# Reading a Nanobody Interface on Inositol-Phosphate Phosphatase, One Mutant at a Time

The target is an inositol-phosphate phosphatase from Actinomycetes, and the binder is a nanobody. Residues are numbered sequentially along each chain as shown.

Target sequence: MSVFDVIGCSADELLNVGVAMAARGANVIRDLHGETGTISFKSSPTDAVTAADAASDTAIRGVLAARRVGDGLISEDGPPAASSTALRWVVDPLDGTTNYVHGLPHIAVSVACEALVDGAWQAIVGVVSDVLRDEVFSAVLGCGARLGEAAISVNEPVTLSRAVVATGFGYRPAVRQRQADALRRVAPIVADVRATGSSALDLCWTAAGRIDAYWEDELSPWDWAAGRLIVREAGGWTSVLGDGILAAGPHLHAELDTLLTG

Starting nanobody, the first current lead: EVQLVESGGGQVETGGSLRLSCQASGSGITIDFAAWFRQRPGKEREFVATIIVAEDSTTYGSSVKGRFTISRDNAKSTVYLQMNSLKPEDTAVYYCYAIVVDSSSWGQGTQVTVSS

Modelled complex:
């Protein structure tokens, strides 16, 4: 008996809602981004990214309200909504805000659906839209992970010396010191390191085998909720790292976990 | 697809005021979000103001904060930009962007010219 049988809602219905939410967010971000080619830097860049975040959040909420009466919402932007259906959506309306400001392409919308099962919220649908590449990563619990219609999987096995790994950095000096110390342990051992600026896309690229692993130790739930499910459905392992996540194929995960926590 | 009609542009002297309007076409249209952008001659488009209607939340570009006010009239499906203490540097084509229900659109633009 699947979780979908228990909650009385089909996998296709929830996936279609998640895809529609991510698509509408991505569309308004492209509208605001593409009309200028770049957002003007004569006014504050913070004001421009705030407009794109707010537009995406508003568009996503519009789809949710039209398609899902009573579902809950946790979003990086705007107020949360309580669930009356035992379903909730965990949303990042614009991942990669620094990239957006600088005109770099790693920007995404991340949408996850979670079901309340035995007192705990469990991800059942994950969708991440790569806004500028127009790529959609998705997963349904128990049904595998996809890029568009194509099945995807993590790289496995991967040894440390062959691994291309990604990470990211917080804003506070103390957090960045800790993250730099971790990177000092990893960088001499792996094949290469990336810091792309989008947690959601790094998780999806790990799931698709474009990179071998991703870690970051200070994140919010909307940063990883969709991407974590996508990695797991692609055959990857995920674990908690501080307030964040470590994701990779099974062999590399075990070795990186030792290195990052040792 | 929703159509947005901007109006209220024109020529005004330095220190003057103008009010721009952006009206969504159709009956019963609810604007959920609106933004004003402007494009000065030979420059890239820049952010001016936003409003999130449900939250009554507004944000302004630093060059216009304190002089411009964005507002709305839901009954008329219209968003306004009140522009006070205008300067020659405010001369631009002003564009409205709005999100309604399942659609979003740009207006065609309205010219504002501030003479010295």
């Amino acid at each position: 008996m699947s979780v979908f049988d228990v909650i009385g809602c089909s996998a296709d219905e929830l996936l279609n809602v998640g895809v529609a939410m991510a698509a509408r967010g991505a569309n308004v971000i492209r509208d605001l981004h593409g009309e200028t080619g770049t957002i003007s830097f004569k006014s504050s860049p913070t004001d421009a990214v705030t407009a794109a975040d707010a537009a995406s959040d508003t568009a996503i909420r519009g789809v949710l309200a039209a398609r899902r009466v009573g579902d809950g919402l946790i979003s990086e932007d705007g107020p949360p909504a309580a669930s009356s259906t035992a379903l909730r959506w965990v949303v990042d309306p614009l991942d990669g805000t620094t990239n957006y400001v600088h005109g770099l392409p790693h920007i995404a919308v991340s949408v996850a659906c979670e079901a309340l099962v035995d007192g705990a919220w469990q991800a059942i649908v994950g969708v991440v839209s790569d806004v500028l590449r127009d790529e959609v990563f998705s997963a349904v619990l128990g049904c595998g992970a996809r890029l568009g219609e194509a099945a995807i999987s993590v790289n496995e096995p991967v040894t440390l010396s062959r691994a291309v790994v990604a990470t990211g950095f917080g804003y506070r000096p103390a957090v960045r010191q800790r993250q730099a110390d971790a990177l000092r342990r990893v960088a001499p051992i792996v094949a290469d390191v990336r810091a792309t600026g989008s947690s959601a896309l790094d998780l999806c690229w790990t799931a698709a085998g474009r990179i071998d692993a991703y870690w970051e130790d200070e994140l919010s739930p909307w940063d990883w909720a969709a991407g974590r499910l996508i990695v797991r459905e692609a055959g990857g392992w995920t674990s908690v790292l501080g307030d964040g996540i470590l994701a990779a194929g099974p062999h590399l995960h075990a070795e990186l976990d030792t290195l990052l926590t040792g | 697809e929703v159509q947005l009609v901007e109006s209220g542009g024109g020529q005004v002297e330095t220190g003057g005021s103008l009010r721009l309007s952006c009206q969504a076409s159709g009956s019963g249209i609810t604007i959920d979000f609106a933004a004003w952008f402007r494009q000065r001659p030979g420059k890239e488009r820049e952010f001016v103001a936003t409003i999130i209607v449900a939250e009554d939340s507004t944000t302004y570009g630093s060059s216009v904060k304190g002089r411009f006010t964005i507002s709305r009239d839901n009954a008329k499906s219209t968003v306004y930009l009140q522009m006070n203490s205008l300067k020659p540097e405010d001369t631009a084509v002003y564009y409205c962007y709005a999100i309604v229900v399942d659609s979003s659109s740009w207006g065609q633009g309205t010219q504002v010219t501030v003479s010295s």

The structures and the binding effects described here are all computed: they are a prediction model's reasonable guesses, not laboratory measurements.

## Phe33, Ile52 and Ile99: side chains facing the target helices

What happens with Phe33Leu + Ser103Tyr? In the nanobody's CDR1, Phe33 lies against target Ala54, Ala55 and Thr58. Ser103, in CDR3, only grazes target Arg24.

Prediction: the mutant ranks worse, and the current lead stays. The model settles on no reliable placement for this complex, so the new contacts cannot be read. Leucine is apolar but lacks phenylalanine's aromatic ring, which may matter against this surface; the pair does not show which mutation does the harm.

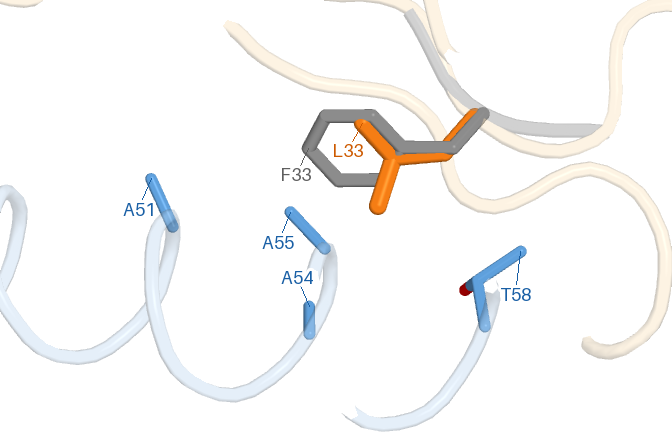
Phe33Leu laid onto the earlier design's pose, near target Ala51, Ala54, Ala55 and Thr58, with the old side chain gray, the new one orange and the target's residues blue. Dashes in these pictures mark polar contacts in a single prediction; the text goes by what most predictions agree on, which may be fewer bonds.

Next, Ile52Asp + Ile99Val. Ile52, in CDR2, rests against target Ala54, while Ile99, in CDR3, lies against target Val28 and Ala55. How does the current lead respond when one side chain gains a charge and the other loses a little bulk?

Prediction: this mutant is expected to bind worse, so it is set aside. The nanobody shifts to a different pose, where Asp52 lightly meets target Trp237 and Val99 sits against target Ser239. A charged aspartate is probably a poor match for the alanine that Ile52 faced, though the two mutations are not separated.

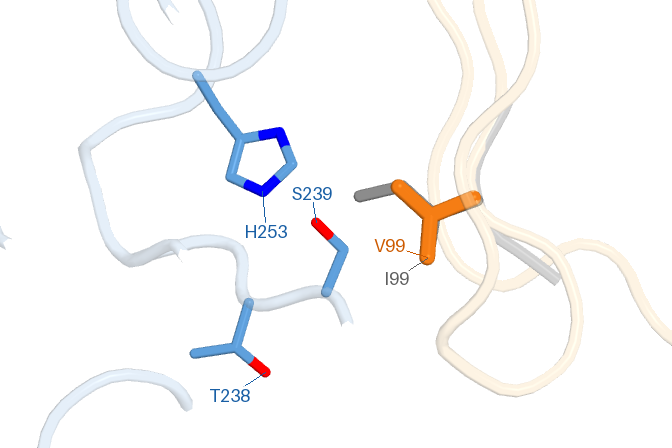
Ile99Val, with the old binder laid onto the new pose, near target Thr238, Ser239 and His253.

## The CDR3 tip near target Arg24

Asp102 sits in CDR3 and makes only slight contact with target Arg24. Does Asp102Thr, which removes a negative charge facing a positive one, help or hurt?

Prediction: affinity rises, and the mutant becomes the current lead. The backbone of Thr102 now hydrogen-bonds to target Arg24, and the side chain of the nanobody's Trp106 hydrogen-bonds to the backbone of target Asp31. Since Asp102 had no firm contact with Arg24, giving up its charge may cost little.

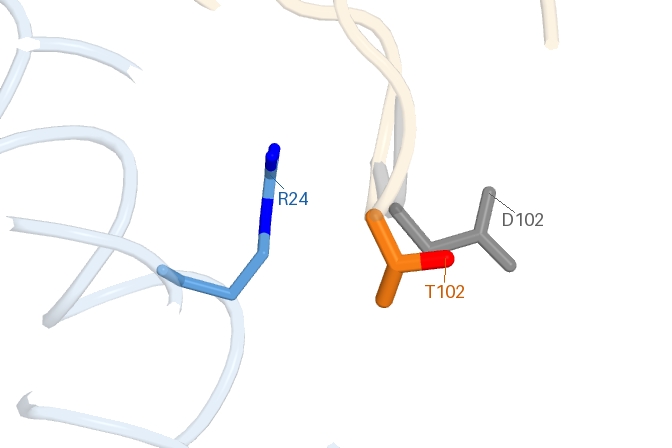
Asp102Thr near target Arg24.

With threonine kept at 102, what does Ile52Val + Val101Pro do? Ile52 still rests against target Ala54 from CDR2. Val101, next to the new threonine in CDR3, has a faint contact with target Arg24.

Prediction: the mutant ranks better, and both mutations are carried forward. Val52 touches target Ala54 and Thr58 lightly, and Pro101 stays just within reach of Arg24. The backbones of neighboring Val100 and Ser103 gain hydrogen bonds to Arg24. Proline is rigid, which may help hold the loop in place, but the gain belongs to the pair.

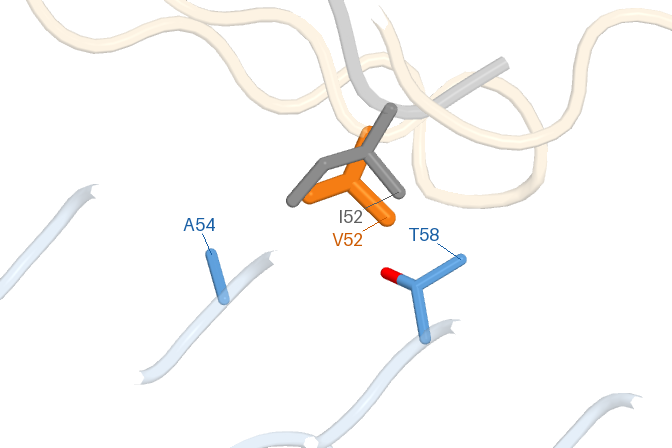
Ile52Val near target Ala54 and Thr58.

## Phe33 on the alanine surface, Tyr97 beside target Asp31

Phe33 covers target Ala54, Ala55 and Thr58. Would the larger aromatic side chain of Phe33Trp serve the current lead better?

Prediction: the mutation is strongly deleterious, and phenylalanine stays. Trp33 actually touches more of the target, reaching Leu32, Ala51, Ala54, Ala55 and Thr58. Elsewhere, though, the nanobody's Thr50 loses its contact with target Ala51, and Ser104 loses its hydrogen bond to target Asp31. Tryptophan's extra size probably pushes these neighbors out of place.

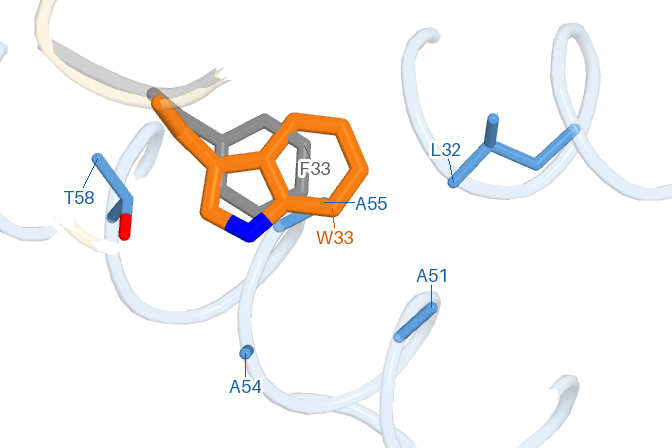
Phe33Trp near target Leu32, Ala51, Ala54, Ala55 and Thr58.

Now consider Tyr97Phe + Ile99Val, both in CDR3. Tyr97 hydrogen-bonds to target Asp31 and lies against Asp31 and Leu32; Ile99 lies against target Val28 and Ala55. Can the current lead do without the tyrosine's hydroxyl and some of the isoleucine's bulk?

Prediction: the pair is beneficial and gives a new current lead. Phe97 lies against target Val28, Asp31 and Leu32, and Val99 against Val28 and Ala59. Phe33 also reaches target Ala51, Glu44 hydrogen-bonds to target Ser40, and Arg45 meets target Ile39. An apolar ring probably suits Val28 and Leu32 well enough to offset the lost hydrogen bond, though the two mutations share the credit.

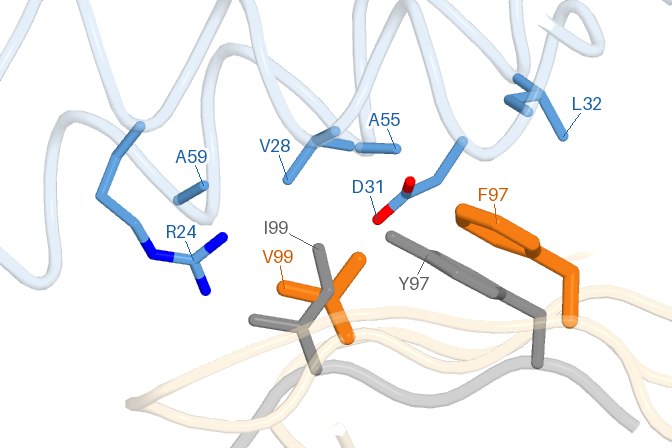
Tyr97Phe and Ile99Val near target Arg24, Val28, Asp31, Leu32, Ala55 and Ala59.

## CDR1 across from target Thr58

Asp32 comes just before Phe33 in CDR1 and makes slight contact with target Thr58. What does Asp32Pro do to the current lead?

Prediction: the mutant ranks worse and is not kept. Pro32 makes fuller contact with Thr58 than aspartate did, so the contacts do not explain the loss. One possibility is that rigid proline disturbs the loop carrying Phe33.

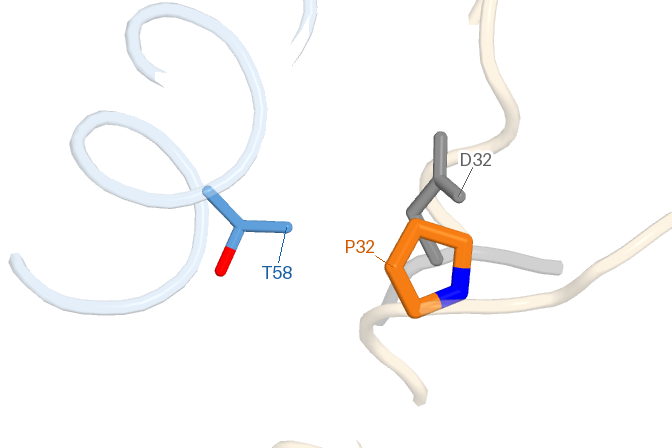
Asp32Pro near target Thr58.

Phe33 now covers target Ala51, Ala54, Ala55 and Thr58. How does Phe33His, a smaller and more polar ring, fare there?

Prediction: affinity falls sharply, and the current lead is unchanged. The model no longer finds a dependable placement for the complex, so no new contacts can be described. Histidine's polarity is probably a poor match for a surface made largely of alanine.

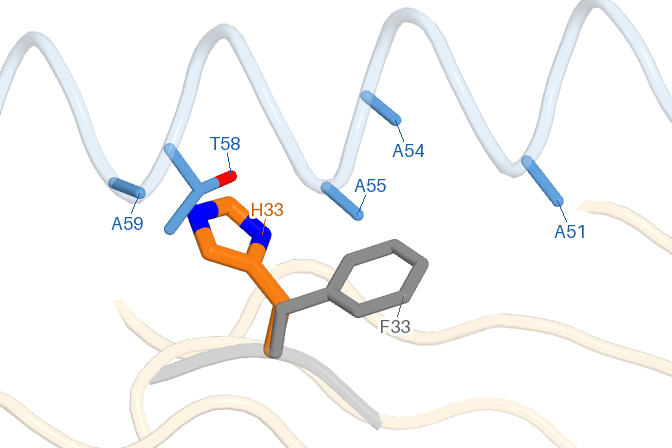
Phe33His laid onto the earlier design's pose, near target Ala51, Ala54, Ala55, Thr58 and Ala59.

What if Phe33Leu is combined with Phe97Tyr, which restores the tyrosine of the starting design? Phe33 has the four contacts just described, and Phe97 lies against target Val28, Asp31 and Leu32.

Prediction: the double mutant is expected to bind worse, leaving the current lead in place. Leu33 keeps Ala54, Ala55 and Thr58 but loses Ala51. Tyr97 keeps its neighbors and regains a hydrogen bond to target Asp31. Glu44 loses its contacts with target Ser40, and Val99 its contact with target Val28. Leucine, without an aromatic ring, may cover the alanines less well, but the pair leaves each mutation's share open.

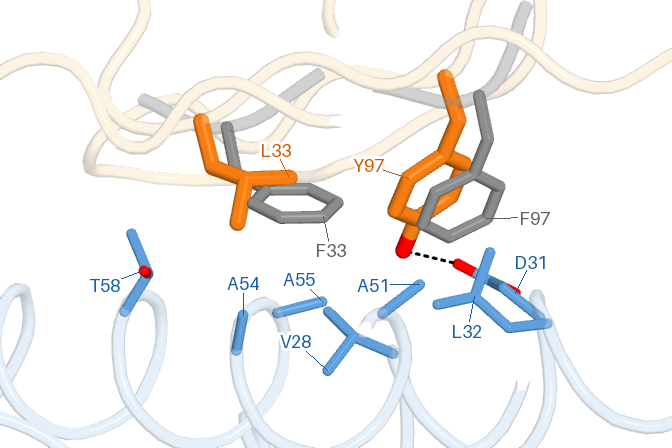
Phe33Leu and Phe97Tyr near target Val28, Asp31, Leu32, Ala51, Ala54, Ala55 and Thr58.

## The CDR2 rim and the CDR3 core

Glu55, in CDR2, rests against target Pro79, and Thr102, in CDR3, lightly touches target Arg24. Does the current lead tolerate Glu55Asp + Thr102Ala, which shortens both side chains?

Prediction: the mutant ranks far worse and is dropped. Asp55 holds no lasting contact with the target, while Ala102 still grazes Arg24. The nanobody's Thr59 gains a contact with target Thr50, which does not make up the difference. Aspartate is shorter than glutamate and may not reach Pro79, although the loss cannot be assigned to either mutation.

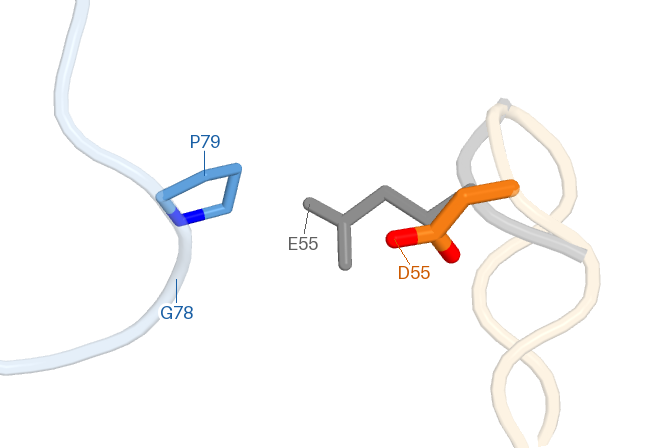
Glu55Asp near target Gly78 and Pro79.

Then comes Asp32Arg + Ser104Phe. Asp32 touches target Thr58 lightly, and Ser104, in CDR3, hydrogen-bonds to target Asp31. What follows from reversing a charge in one loop and adding a large ring in the other?

Prediction: the combination is strongly deleterious, so the current lead stands. Arg32 still only skims Thr58. Phe104 lies against target Arg24, Asn27, Val28 and Asp31 but no longer offers the serine's hydrogen bond. Thr102's backbone gains a hydrogen bond to Arg24 as Val100's loses one; Phe97 loses Asp31, and Val99 loses Val28. The large ring may crowd its neighbors, but this pair alone cannot prove it.

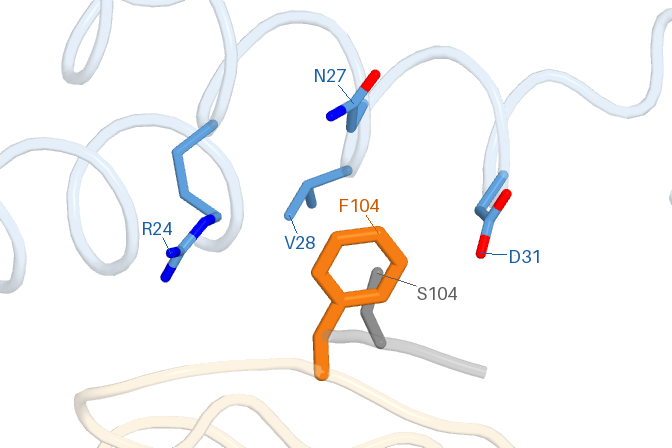
Ser104Phe near target Arg24, Asn27, Val28 and Asp31.

Val52 has light contact with target Ala54 and Thr58, and Val99 lies against target Val28 and Ala59. How does the current lead take Val52Leu + Val99Glu?

Prediction: affinity drops by a large margin, and both valines remain. The complex has no trustworthy modelled placement, so the new side chains' contacts are unknown. A charged glutamate is probably unwelcome beside Val28 and Ala59; what leucine contributes is unresolved.

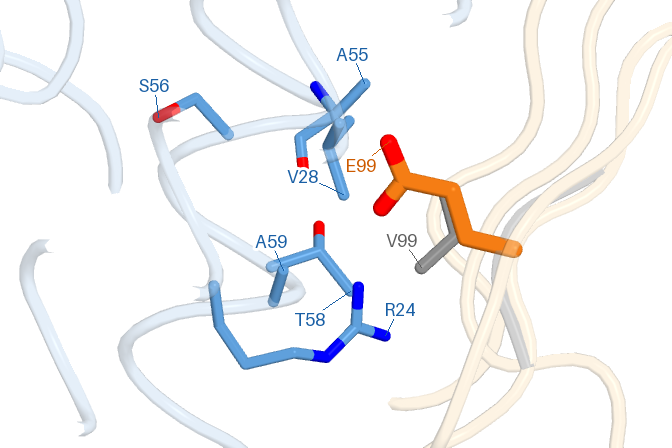
Val99Glu laid onto the earlier design's pose, near target Arg24, Val28, Ala55, Ser56, Thr58 and Ala59.

Can CDR3 accept two acidic residues, as in Phe97Glu + Pro101Glu? Phe97 covers target Val28, Asp31 and Leu32, and the backbone of Pro101 hydrogen-bonds to target Arg24.

Prediction: the mutant is expected to bind far worse, and the current lead keeps its place. Once more the model gives no dependable arrangement to inspect. Glu97 would bring a negative charge toward negative Asp31 and apolar neighbors, a likely source of trouble, yet the effect of Glu101 is not separated from it.

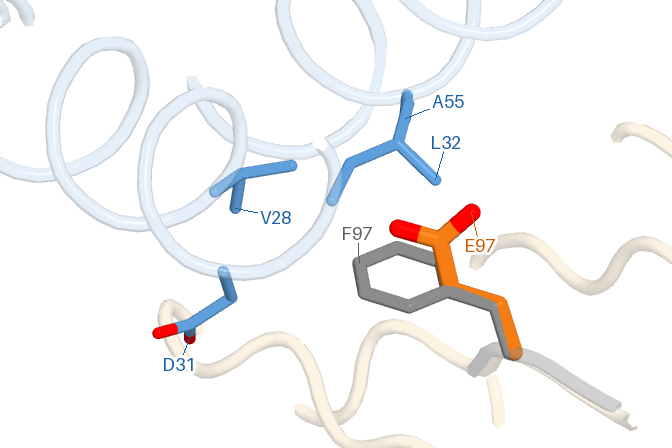
Phe97Glu laid onto the earlier design's pose, near target Val28, Asp31, Leu32 and Ala55.

## CDR1 and CDR3 around target Ala51, Arg24 and Asp31

Phe33Tyr keeps the aromatic ring and adds a hydroxyl. What happens when it is joined to Pro101Gly? Phe33 covers Ala51, Ala54, Ala55 and Thr58 on the target, while Pro101's backbone holds target Arg24.

Prediction: this mutant ranks far worse and is not carried forward. Tyr33's side chain hydrogen-bonds to the backbone of Ala51 and still covers Ala54, Ala55 and Thr58. Gly101 has no stable target contact, Val100's backbone loses its hydrogen bond to Arg24, and Phe37 loses target Phe41. Glycine's flexibility may loosen the loop, but Tyr33 could also contribute to the loss.

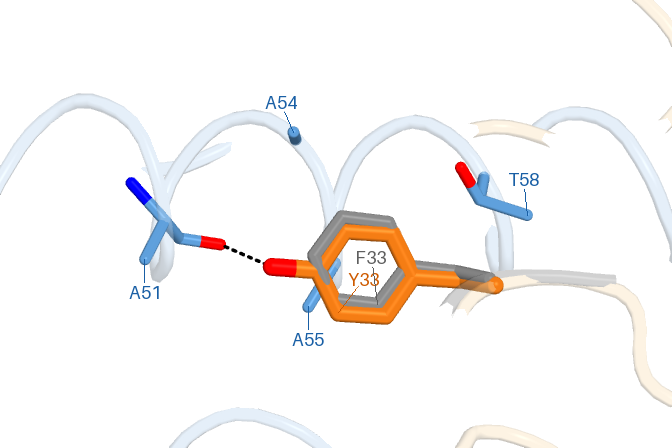
Phe33Tyr near target Ala51, Ala54, Ala55 and Thr58.

What of Pro101Ser + Ser104Val? The backbone of Pro101 hydrogen-bonds to target Arg24, and Ser104 hydrogen-bonds to target Asp31.

Prediction: the pair is highly deleterious, and the current lead is retained. No reliable pose emerges, so the fate of those hydrogen bonds cannot be read directly. Valine's side chain cannot hydrogen-bond to Asp31 as a serine can, which may be part of the cost; Pro101Ser may add to it.

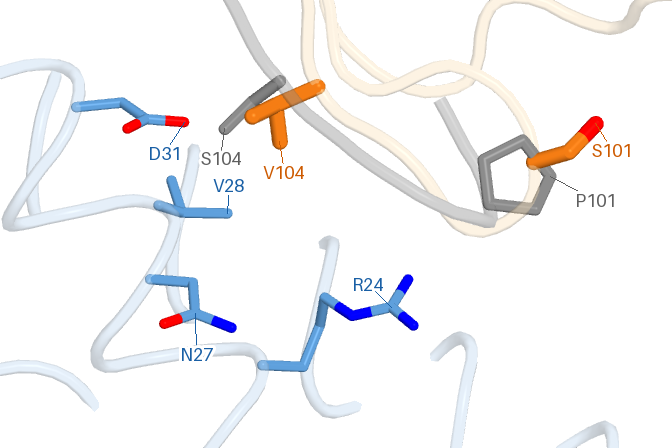
Ser104Val and Pro101Ser near target Arg24, Asn27, Val28 and Asp31.

Asp32Glu keeps the negative charge but lengthens the side chain. Does that improve on aspartate's slight contact with target Thr58?

Prediction: affinity falls, and Asp32 stays. Glu32 lightly touches both Thr58 and target Gly62, while Pro101's backbone loses its hydrogen bond to Arg24. The longer side chain may fit less comfortably, though the contacts do not show how it would affect distant Pro101.

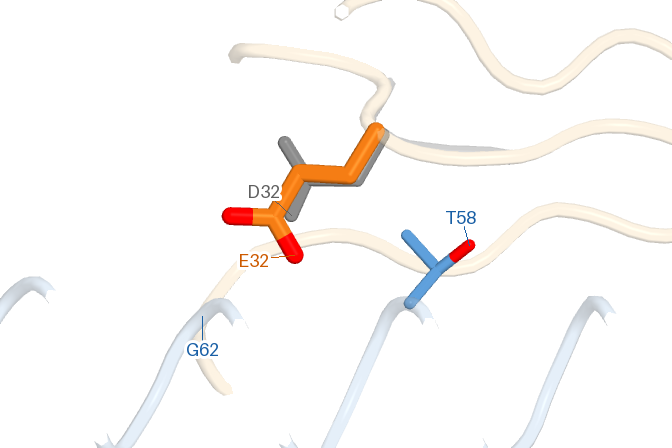
Asp32Glu near target Thr58 and Gly62.

Finally, Ser104Phe is tried on its own. With Asp32 left alone, what does the current lead gain or lose when the serine bonded to target Asp31 becomes phenylalanine?

Prediction: the single mutation is enough to make the mutant rank far worse. Phe104 meets target Arg24, Asn27, Val28 and Asp31. Ser62's backbone gains a hydrogen bond to target Asp47, and Trp106 gains one to Asp31. Against this, Glu44 loses its hydrogen bond to Ser40, Phe97 loses Asp31 and Val99 loses Val28. A bulky ring in serine's place probably disrupts the surrounding fit.

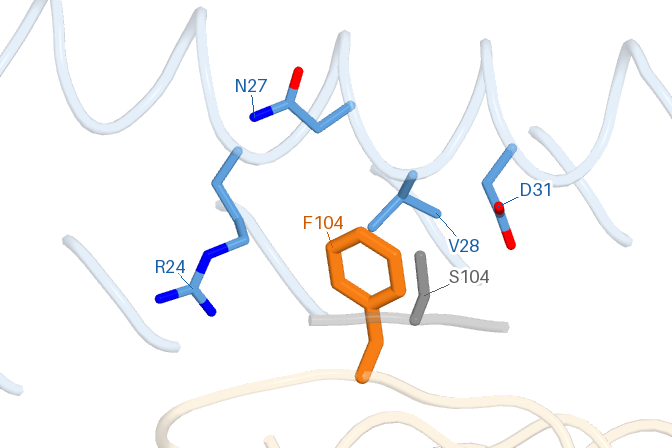
Ser104Phe, as a single mutation, near target Arg24, Asn27, Val28 and Asp31.

## The complete interface and what this target wants

The overall best design carries Ile52Val, Tyr97Phe, Ile99Val, Val101Pro and Asp102Thr, and is predicted to bind far better than the starting nanobody.

Best design: EVQLVESGGGQVETGGSLRLSCQASGSGITIDFAAWFRQRPGKEREFVATIVVAEDSTTYGSSVKGRFTISRDNAKSTVYLQMNSLKPEDTAVYYCFAVVPTSSSWGQGTQVTVSS

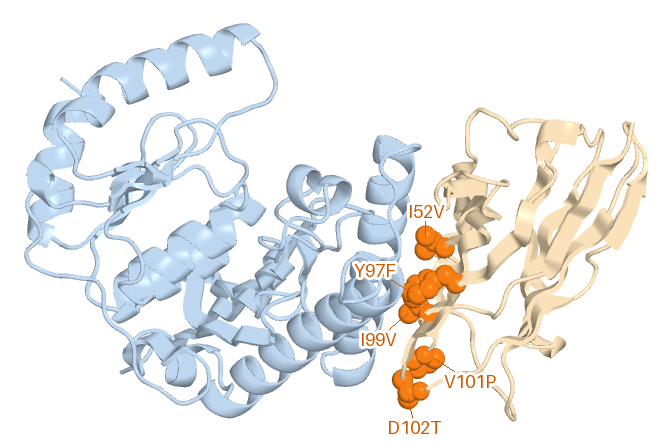
The whole complex, with the target pale blue, the binder pale orange and the side chains that differ from the start shown as orange spheres.

The predictions favor an apolar center with a few well-placed polar contacts around it. At position 33, they favor phenylalanine against target Ala51, Ala54, Ala55 and Thr58. Tryptophan and histidine each fail alone; leucine and tyrosine appear only in losing pairs, so their individual costs are less certain. At 97 and 99, phenylalanine and valine suit the surface around target Val28, Leu32 and Ala59. Glutamate is best avoided at both, with the caution that each glutamate was tried alongside another mutation.

Position 104 calls for a small side chain that can hydrogen-bond to target Asp31. Phenylalanine there is harmful by itself, even though it touches more of the target. Near target Arg24, the predictions support threonine over aspartate at 102 and favor keeping proline at 101, where every replacement tried belonged to a losing pair. Backbone hydrogen bonds from 100 and 101 help hold this region.

In CDR1, aspartate at 32 is preferred to proline or glutamate, for reasons the contacts leave unclear. In CDR2, valine at 52 and glutamate at 55 are the safer choices, though neither was tested alone. The framework also takes part: Glu44 bonds with target Ser40, Lys42 and Ser43, and Trp106 with the backbone of Asp31. The broadest lesson is that added contact is not the same as better predicted binding: a new side chain must also leave its neighbors' contacts intact.